Designing an antibody Fv against SUS1

The target was SUS1, a transcription and mRNA export factor from the yeast Debaryomyces hansenii. The site in question was a largely helical surface that mixes charged, polar and hydrophobic side chains.

Target sequence: MTQQQDELDQIKSQIQEHLISSGNYDIINKQLKLQLYESGWFDKVTQLANRELQENSAHDTAVSFDQLFSFVKPKAEEMVPSNIKEDVLERLKDYLDDVIQ

Starting antibody: VH: QVQLQESGPGLVKPSQTLSLTCSFSGFPSSTQIGLVGWIRQPSGKGLEWLAYIIWDDEKEYNPSLKSRLTISKDTSKNQVSLKITSVTAADTAVYFCARITFSYEEYWGQGTLVTVSS VL: DIQMTQSTSSLSASVGDRVTITCRASQRIGREVAWYQQKPGKAVKLLIYYTYRLQSGVPSRFSGSGSGTDYTLTISSLQQEDFATYFCQQAYSLTWTFGQGTKLEIK

In silico complex, binder last:
């Protein structure tokens, strides 16, 4: 509700629109996916999801995809290695430096 | 230590289908193929990218060749395969497979020569 | 389709020289450029990715630069083992293209 927050929201929306329309969203997403795969992140997230399913099965509790996703998502986001986050941010910065001249 | 090895027919007659296989060793798990691509090099010429496949089965093809190309993987065998239909003499080249990556490790096979001749 | 052009097909230089190999893209490519070395009878080797990032195990005499459409590979002091062909490659689009190659010959 501050003017600063409104300006940040507008800038963020413009960046998202530019990334998607230019095709850079798909490229950065592919790069991120490959780095996460190479780090073992997908294996760790899969193990986390499997443990949650096993715990609910042991308590005779059915788990929907949405319930499993809500449990896993915040933990999976925390599991992303910091060097991968930094690399993606550098690529985004270089893209923005090229486009927003 | 990861190693890639191409295998192919050596000689193929025009109009036939060229089938190539890339075999991997030294991966820690069969689920960790990453991104694997096929690149070819005609004698004395430059490199031409053909296709890649990602561990989640996402694929991309060189658009000038897309109608003739099929890439696939068999994770249980640690293999990636490429087929090129309706070959001509223009398909004569050394064929490489490579793990091409935006990260810290990239591996190329030594290449396999395929000659298209009557 | 994004074309990558290496206007020099062959370049001669002496050991110790500073060598620059150039590559021009047909459009802006967001620094998604890699440089490869291929020696006769040897596998292709990645030298540089993302324009300026040196691959592990590559000597520090290799460097890359560029932005927009113009990219360069520089060898600061040429060594005997650097005799090879050098290719640029773009990975900006979902489909990849290579330059035609620049053959570096030692005088």
């Amino acid at each position: 509700m501050t003017q600063q927050q409104d300006e940040l929201d507008q800038i963020k929306s413009q960046i998202q629109e530019h990334l998607i329309s230019s095709g850079n969203y798909d490229i950065i997403n592919k790069q991120l996916k490959l780095q996460l795969y190479e780090s073992g992140w997908f294996d760790k997230v899969t193990q986390l999801a499997n443990r949650e399913l096993q715990e609910n099965s042991a308590h005779d509790t059915a788990v929907s995809f949405d319930q499993l996703f809500s449990f896993v998502k915040p933990k999976a986001e925390e599991m992303v290695p910091s060097n991968i986050k930094e690399d993606v941010l550098e690529r985004l910065k270089d893209y923005l430096d090229d486009v927003i001249q | 230590q990861v190693q890639l090895q191409e295998s192919g027919p050596g000689l193929v007659k025009p109009s036939q289908t060229l089938s190539l296989t890339c075999s991997f060793s030294g991966f820690p798990s069969s689920t960790q193929i990453g991104l694997v691509g096929w690149i070819r090099q005609p004698s004395g010429k430059g490199l031409e990218w053909l296709a890649y496949i990602i561990w989640d089965d996402e694929k991309e093809y060189n658009p000038s060749l897309k109608s003739r190309l099929t890439i696939s993987k068999d994770t249980s065998k640690n293999q990636v395969s490429l087929k090129i239909t309706s070959v001509t003499a223009a398909d004569t080249a050394v064929y490489f497979c490579a793990r091409i990556t935006f990260s810290y490790e990239e591996y190329w096979g030594q290449g396999t020569l395929v000659t298209v001749s009557s | 389709d994004i074309q990558m052009t290496q206007s020099t097909s062959s370049l001669s230089a002496s050991v110790g020289d500073r060598v620059t190999i150039t590559c021009r893209a047909s459009q802006r490519i967001g620094r998604e450029v890699a440089w490869y070395q291929q020696k006769p009878g040897k596998a292709v080797k990645l030298l540089i990715y993302y324009t300026y990032r040196l691959q592990s195990g590559v000597p520090s005499r290799f460097s890359g630069s560029g932005s927009g459409t113009d990219y360069t590979l520089t060898i600061s002091s040429l060594q005997q083992e650097d005799f090879a062909t050098y290719f640029c490659q773009q990975a900006y689009s979902l489909t990849w293209t290579f330059g035609q190659g620049t053959k570096l010959e030692i005088k």

Residues are numbered sequentially along each chain, rather than by an antibody convention. All structures and outcomes here were computed by a predictive model, and real binding may differ. The starting antibody, our first lead, could not be placed reliably on the target.

1. Heavy-chain Leu35→Phe / Trp55→Thr / Ser103→Asn: predicted binding stayed as poor as the current lead's. This round touched all three heavy-chain loops, adding a ring to the first, removing one from the second and putting an amide in the third. Neither antibody had a reliable placement, so there were no contacts to compare, and the edits were dropped.

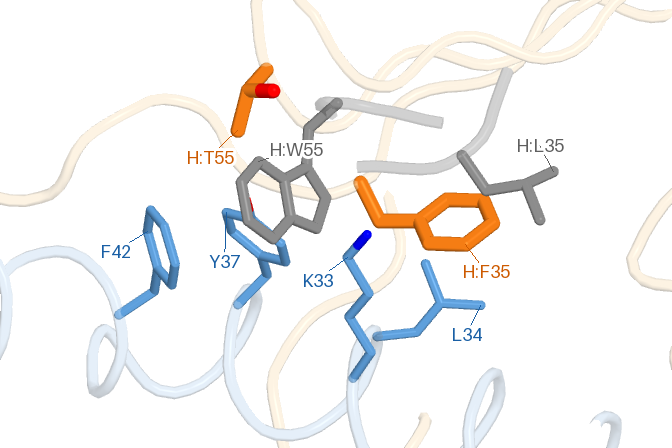
Heavy-chain Trp55→Thr / Leu35→Phe with target Lys33, Leu34, Tyr37 and Phe42, showing old side chains in gray, new ones in orange and target residues in blue. These views use one predicted model apiece and draw its polar contacts as dashes; a bond that most other predictions lack is treated as absent in the text.

2. Given heavy-chain Gln32→Leu and light-chain Arg31→Lys / Tyr50→Gln, the variant was expected to bind as poorly as the current lead. It traded an amide for a hydrocarbon, one positive group for another, and a ring for an amide. Again no convincing complex emerged, and the starting sequence stayed.

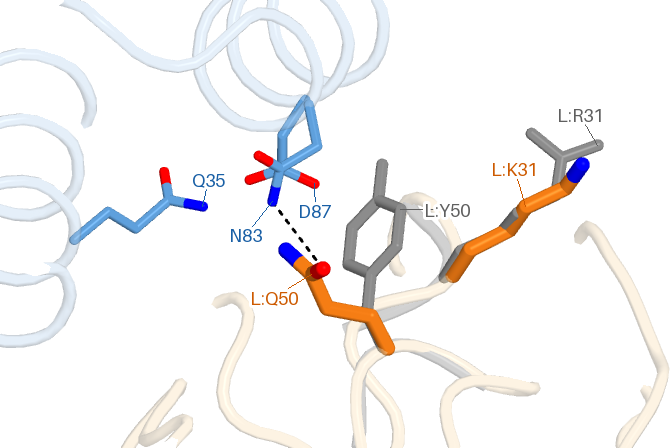
Light-chain Tyr50→Gln / Arg31→Lys with target Gln35, Asn83 and Asp87, the old antibody overlaid on the new pose.

3. In the heavy-chain Ile54→Glu / Phe102→Tyr variant, the modelled interaction was strengthened. A credible complex appeared, with heavy-chain Glu54 forming salt bridges to target Lys30 and Lys33, and heavy-chain Tyr102 resting against target Gln35. A carboxylate plausibly suited two lysines better than isoleucine had, although the edits were never tested apart. Both were carried forward.

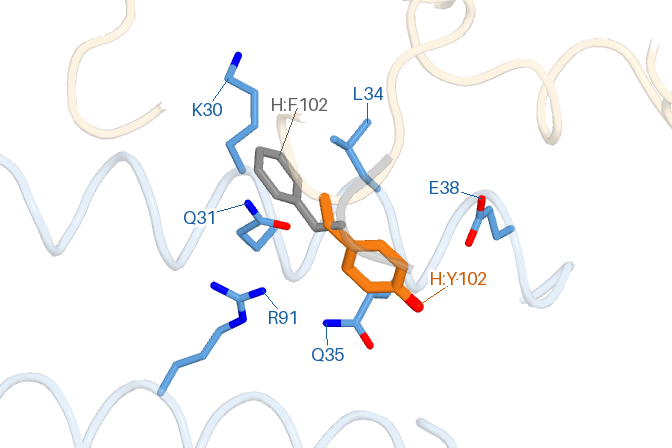
Heavy-chain Phe102→Tyr with target Gln31, Leu34, Gln35 and Glu38.

4. The heavy-chain Tyr52→Trp / Ser103→Asp / Tyr104→Phe variant was predicted to bind less tightly than the current lead. Heavy-chain Tyr52 had hydrogen-bonded to target Lys30, while the other two residues had only grazed the target. Afterwards, the placement became unreliable. Losing that hydroxyl for a bulkier ring may have hurt, but so might the added charge. The edits were discarded.

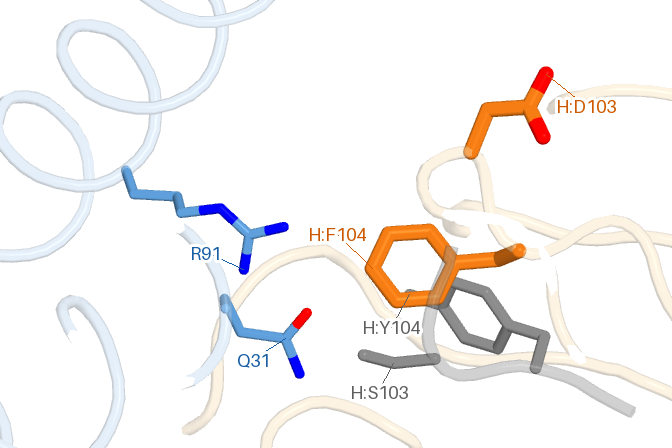
Heavy-chain Tyr104→Phe / Ser103→Asp with target Gln31 and Arg91, the old antibody overlaid on the new pose.

5. After heavy-chain Thr31→Ile and light-chain Arg53→Ile, the predicted strength of the interaction was about the same. Heavy-chain position 31 exchanged a hydrogen bond to target Asp43 for packing against Tyr37. Light-chain position 53 lost salt bridges to target Asp87 and Glu90, but also escaped the like charge of Arg91. The antibody shifted, making and breaking other contacts, so gains perhaps offset losses. The current lead stayed.

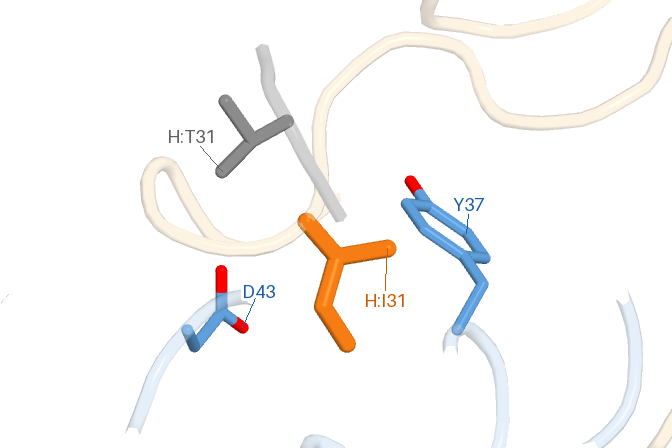
Heavy-chain Thr31→Ile with target Tyr37 and Asp43, the old antibody overlaid on the new pose.

6. Heavy-chain Ser30→Pro / Ile33→Pro and light-chain Glu32→Asp: predicted binding held steady versus the current lead. The prolines replaced residues with no stable contact and merely brushed target Asp43 and Tyr37. Light-chain Asp32 kept the salt bridge to target Arg91, suggesting that a shorter acid could serve there. None of the edits was kept.

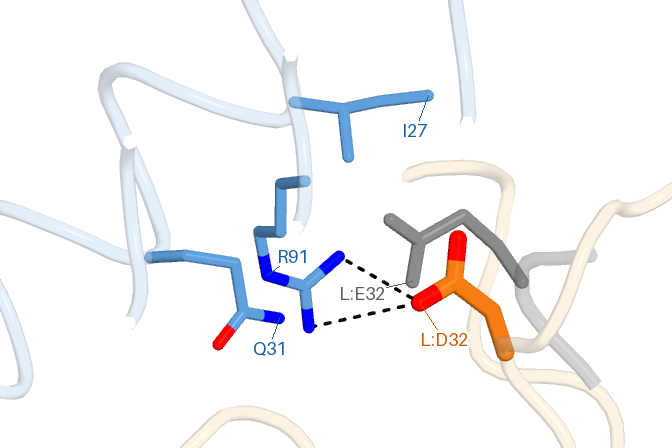
Light-chain Glu32→Asp with target Ile27, Gln31 and Arg91.

7. Given heavy-chain Ser29→His / Asp56→Val and light-chain Ala91→Ser, the variant was expected to fall short of the current lead. Heavy-chain Ser29 had hydrogen-bonded to target Asp43, heavy-chain Asp56 had formed a salt bridge with target Lys33, and the alanine had made no lasting contact. The variant had no dependable placement and was dropped. Valine cannot pair with lysine's charge, which offered one possible explanation.

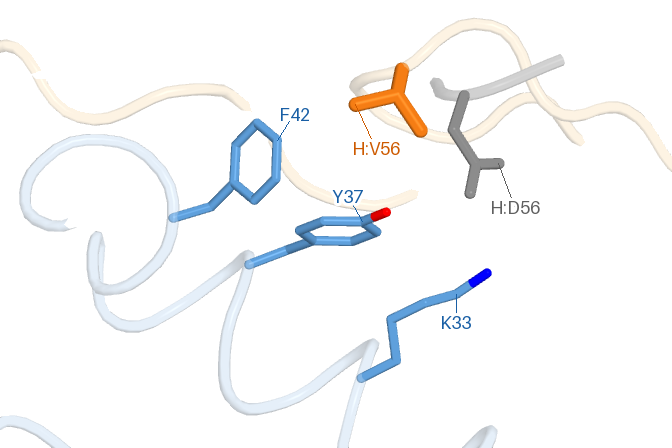
Heavy-chain Asp56→Val with target Lys33, Tyr37 and Phe42.

8. In the variant with heavy-chain Trp55→Tyr / Asp56→Trp and light-chain Glu32→Tyr, the modelled interaction was weakened. The old tryptophan had lain against target Tyr37 and Phe42, and the two acids had paired with target Lys33 and Arg91. No credible complex remained, possibly because large neutral rings replaced both charges. These edits were also set aside.

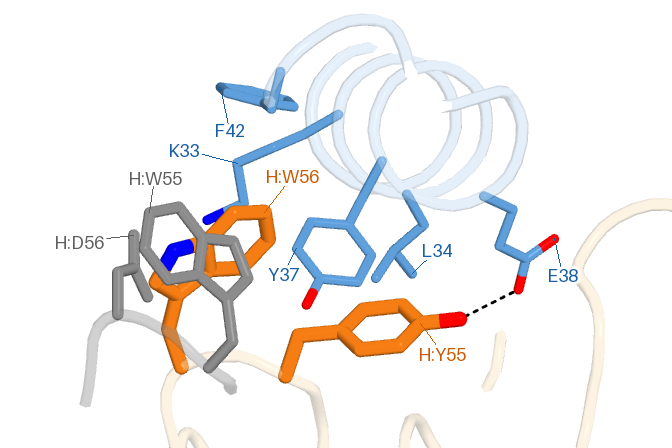
Heavy-chain Trp55→Tyr / Asp56→Trp with target Lys33, Leu34, Tyr37 and Phe42.

9. The variant with heavy-chain Thr31→Ser / Trp55→Phe and light-chain Tyr92→Phe was predicted to bind far more tightly than the current lead. Heavy-chain Ser31 kept the hydrogen bond to target Asp43, and heavy-chain Phe55 still lay against target Tyr37 and Phe42. Light-chain Phe92 stayed against target Asn24, but lost the hydrogen bond to it and the packing with Ile27. Smaller side chains may have fitted better, yet the contacts did not explain so large a gain. All three edits were carried forward.

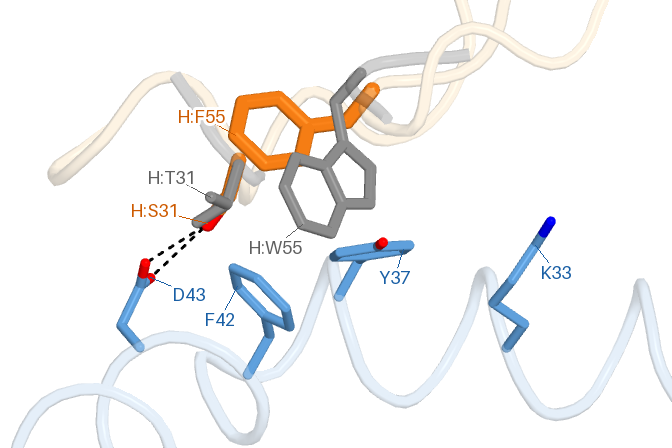
Heavy-chain Trp55→Phe / Thr31→Ser with target Lys33, Tyr37, Phe42 and Asp43.

10. After heavy-chain Thr101→Ser and light-chain Gly30→Tyr / Thr51→Ser, computed binding was essentially undisturbed. Heavy-chain Ser101 kept a hydrogen bond to target Glu38 but no longer packed against it. Light-chain Tyr30 reached target Asn24 and Tyr95, where glycine had made no stable contact, and light-chain position 51 remained unengaged. Elsewhere, light-chain Arg53 lost its salt bridge to target Asp87. The current lead stayed.

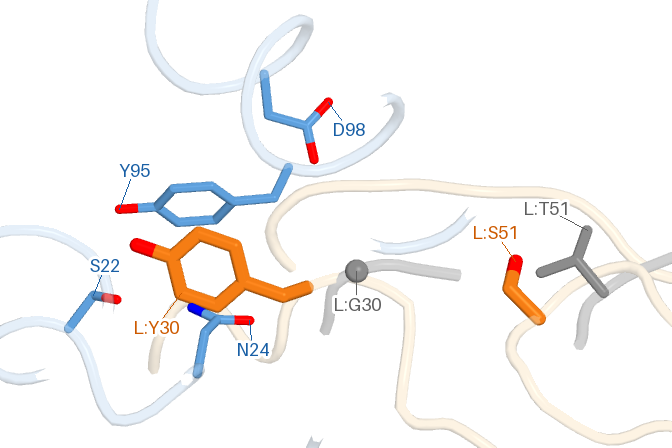
Light-chain Gly30→Tyr / Thr51→Ser with target Ser22, Asn24, Tyr95 and Asp98.

11. Heavy-chain Ser31→Thr / Ser103→Ile: predicted binding remained level with the current lead. The threonine kept the hydrogen bond to target Asp43 and added packing against Phe42. The isoleucine, unlike the serine before it, nestled against target Ile27, Lys30 and Gln31. However, heavy-chain Phe55 lost its hold on target Tyr37 and Phe42, perhaps cancelling the benefit. Neither edit was kept.

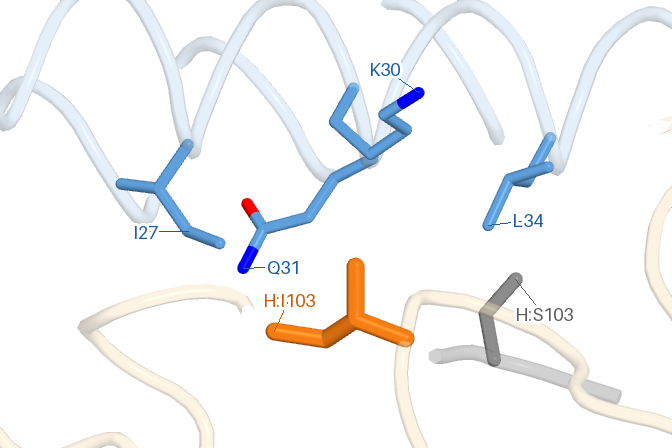
Heavy-chain Ser103→Ile with target Ile27, Lys30, Gln31 and Leu34, the old antibody overlaid on the new pose.

12. Given heavy-chain Thr101→Ser / Tyr104→Gly and light-chain Gly30→Tyr, the variant was expected to surpass the current lead. Heavy-chain Ser101 again preserved the hydrogen bond to target Glu38, and the new light-chain ring covered target Ser22, Asn24 and Tyr95. Both edits had appeared in round 10 without a net gain. The difference therefore lay in removing heavy-chain Tyr104, retaining light-chain Thr51, or both. Neither position made a stable target contact, so the effect may have been indirect. All three edits were carried forward.

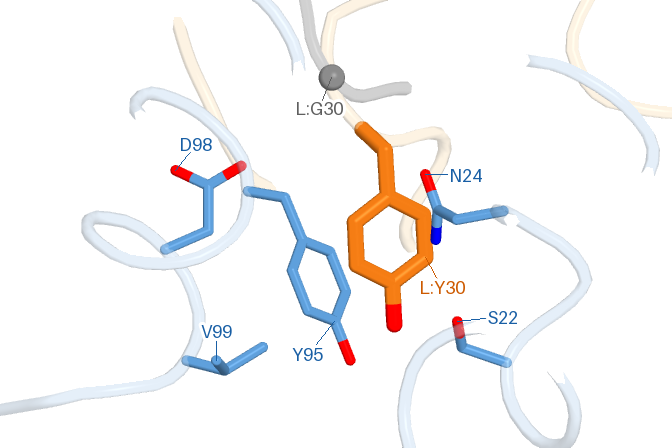
Light-chain Gly30→Tyr with target Ser22, Asn24, Tyr95, Asp98 and Val99.

13. In the variant with heavy-chain Phe55→Ile and light-chain Arg28→Tyr / Tyr30→Phe, predicted binding was preserved. Heavy-chain Ile55 retained packing with target Tyr37 but gave up Lys33 and Leu34. Light-chain position 28 only skimmed target Asp98, before and after. Light-chain Phe30 covered the same residues as tyrosine, suggesting that the hydroxyl was dispensable. The current lead stayed.

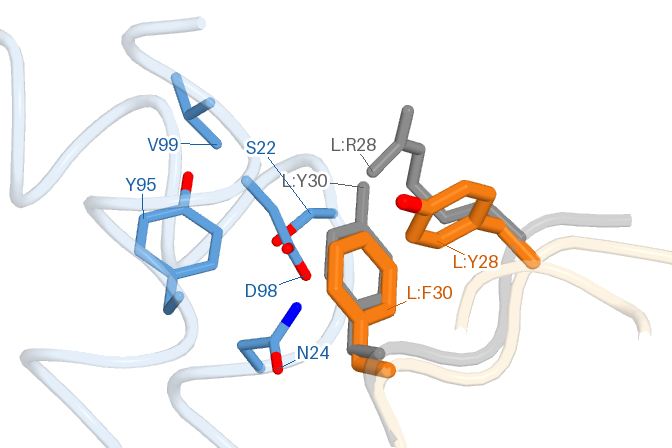
Light-chain Tyr30→Phe / Arg28→Tyr with target Ser22, Asn24, Tyr95 and Asp98.

14. The heavy-chain Ser30→His / Ser101→Lys variant was predicted to bind slightly less tightly than the current lead. The histidine lost serine's glancing contact with target Tyr37. The lysine, despite its opposite charge, merely leaned on target Glu38 where serine had made a hydrogen bond. Heavy-chain Arg99 also lost its salt bridge to that glutamate, though rounds 5 and 13 had tolerated the same loss. Lysine may have been too long for this spot, and both edits were dropped.

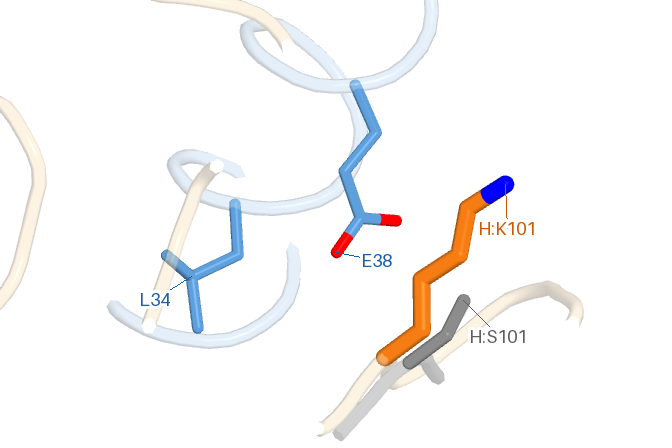
Heavy-chain Ser101→Lys with target Leu34 and Glu38.

The best design was the lead from round 12. It carried heavy-chain Thr31→Ser / Ile54→Glu / Trp55→Phe / Thr101→Ser / Phe102→Tyr / Tyr104→Gly and light-chain Gly30→Tyr / Tyr92→Phe. It was predicted to bind far better than the starting antibody, with moderate confidence in the modelled interface.

Final antibody: VH: QVQLQESGPGLVKPSQTLSLTCSFSGFPSSSQIGLVGWIRQPSGKGLEWLAYIEFDDEKEYNPSLKSRLTISKDTSKNQVSLKITSVTAADTAVYFCARISYSGEEYWGQGTLVTVSS VL: DIQMTQSTSSLSASVGDRVTITCRASQRIYREVAWYQQKPGKAVKLLIYYTYRLQSGVPSRFSGSGSGTDYTLTISSLQQEDFATYFCQQAFSLTWTFGQGTKLEIK

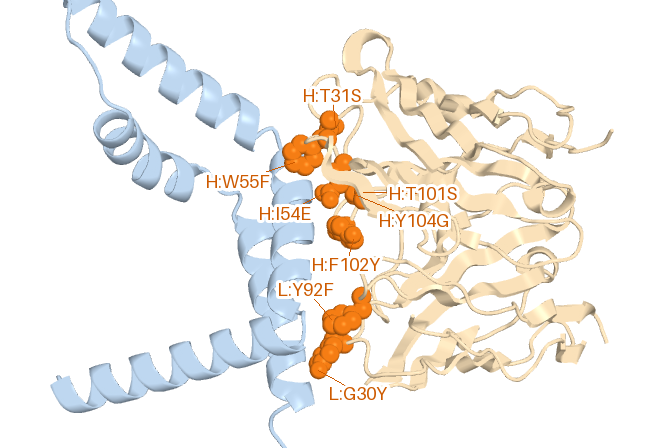
The final complex, with the target in pale blue, the antibody in pale orange and side chains that differ from the start as orange spheres.

So what did this target want? On the heavy chain, the predictions favored acids at 54 and 56 facing target Lys30 and Lys33, with Tyr52 also hydrogen-bonding to the first of those lysines. They favored hydrophobic packing around target Leu34 and Tyr37, supplied by heavy-chain Leu35, Phe55 and Tyr102. Target Glu38 was met by a small hydroxyl side chain at heavy-chain 101, alongside heavy-chain Arg99.

On the light chain, the predictions favored rings at 30 and 92 around target Asn24, and an acid at 32 for target Arg91. Light-chain Arg31, Tyr50, Tyr52 and Arg53 offered positive charges and hydroxyls to the target's acidic stretch of Asp87, Glu90, Asp94 and Asp98.

The predictions argued against replacing heavy-chain Asp56 with a hydrophobic residue, exchanging heavy-chain Tyr52 for tryptophan and, more mildly, putting lysine at heavy-chain 101. Because every round combined edits, these preferences for single positions remained inferences.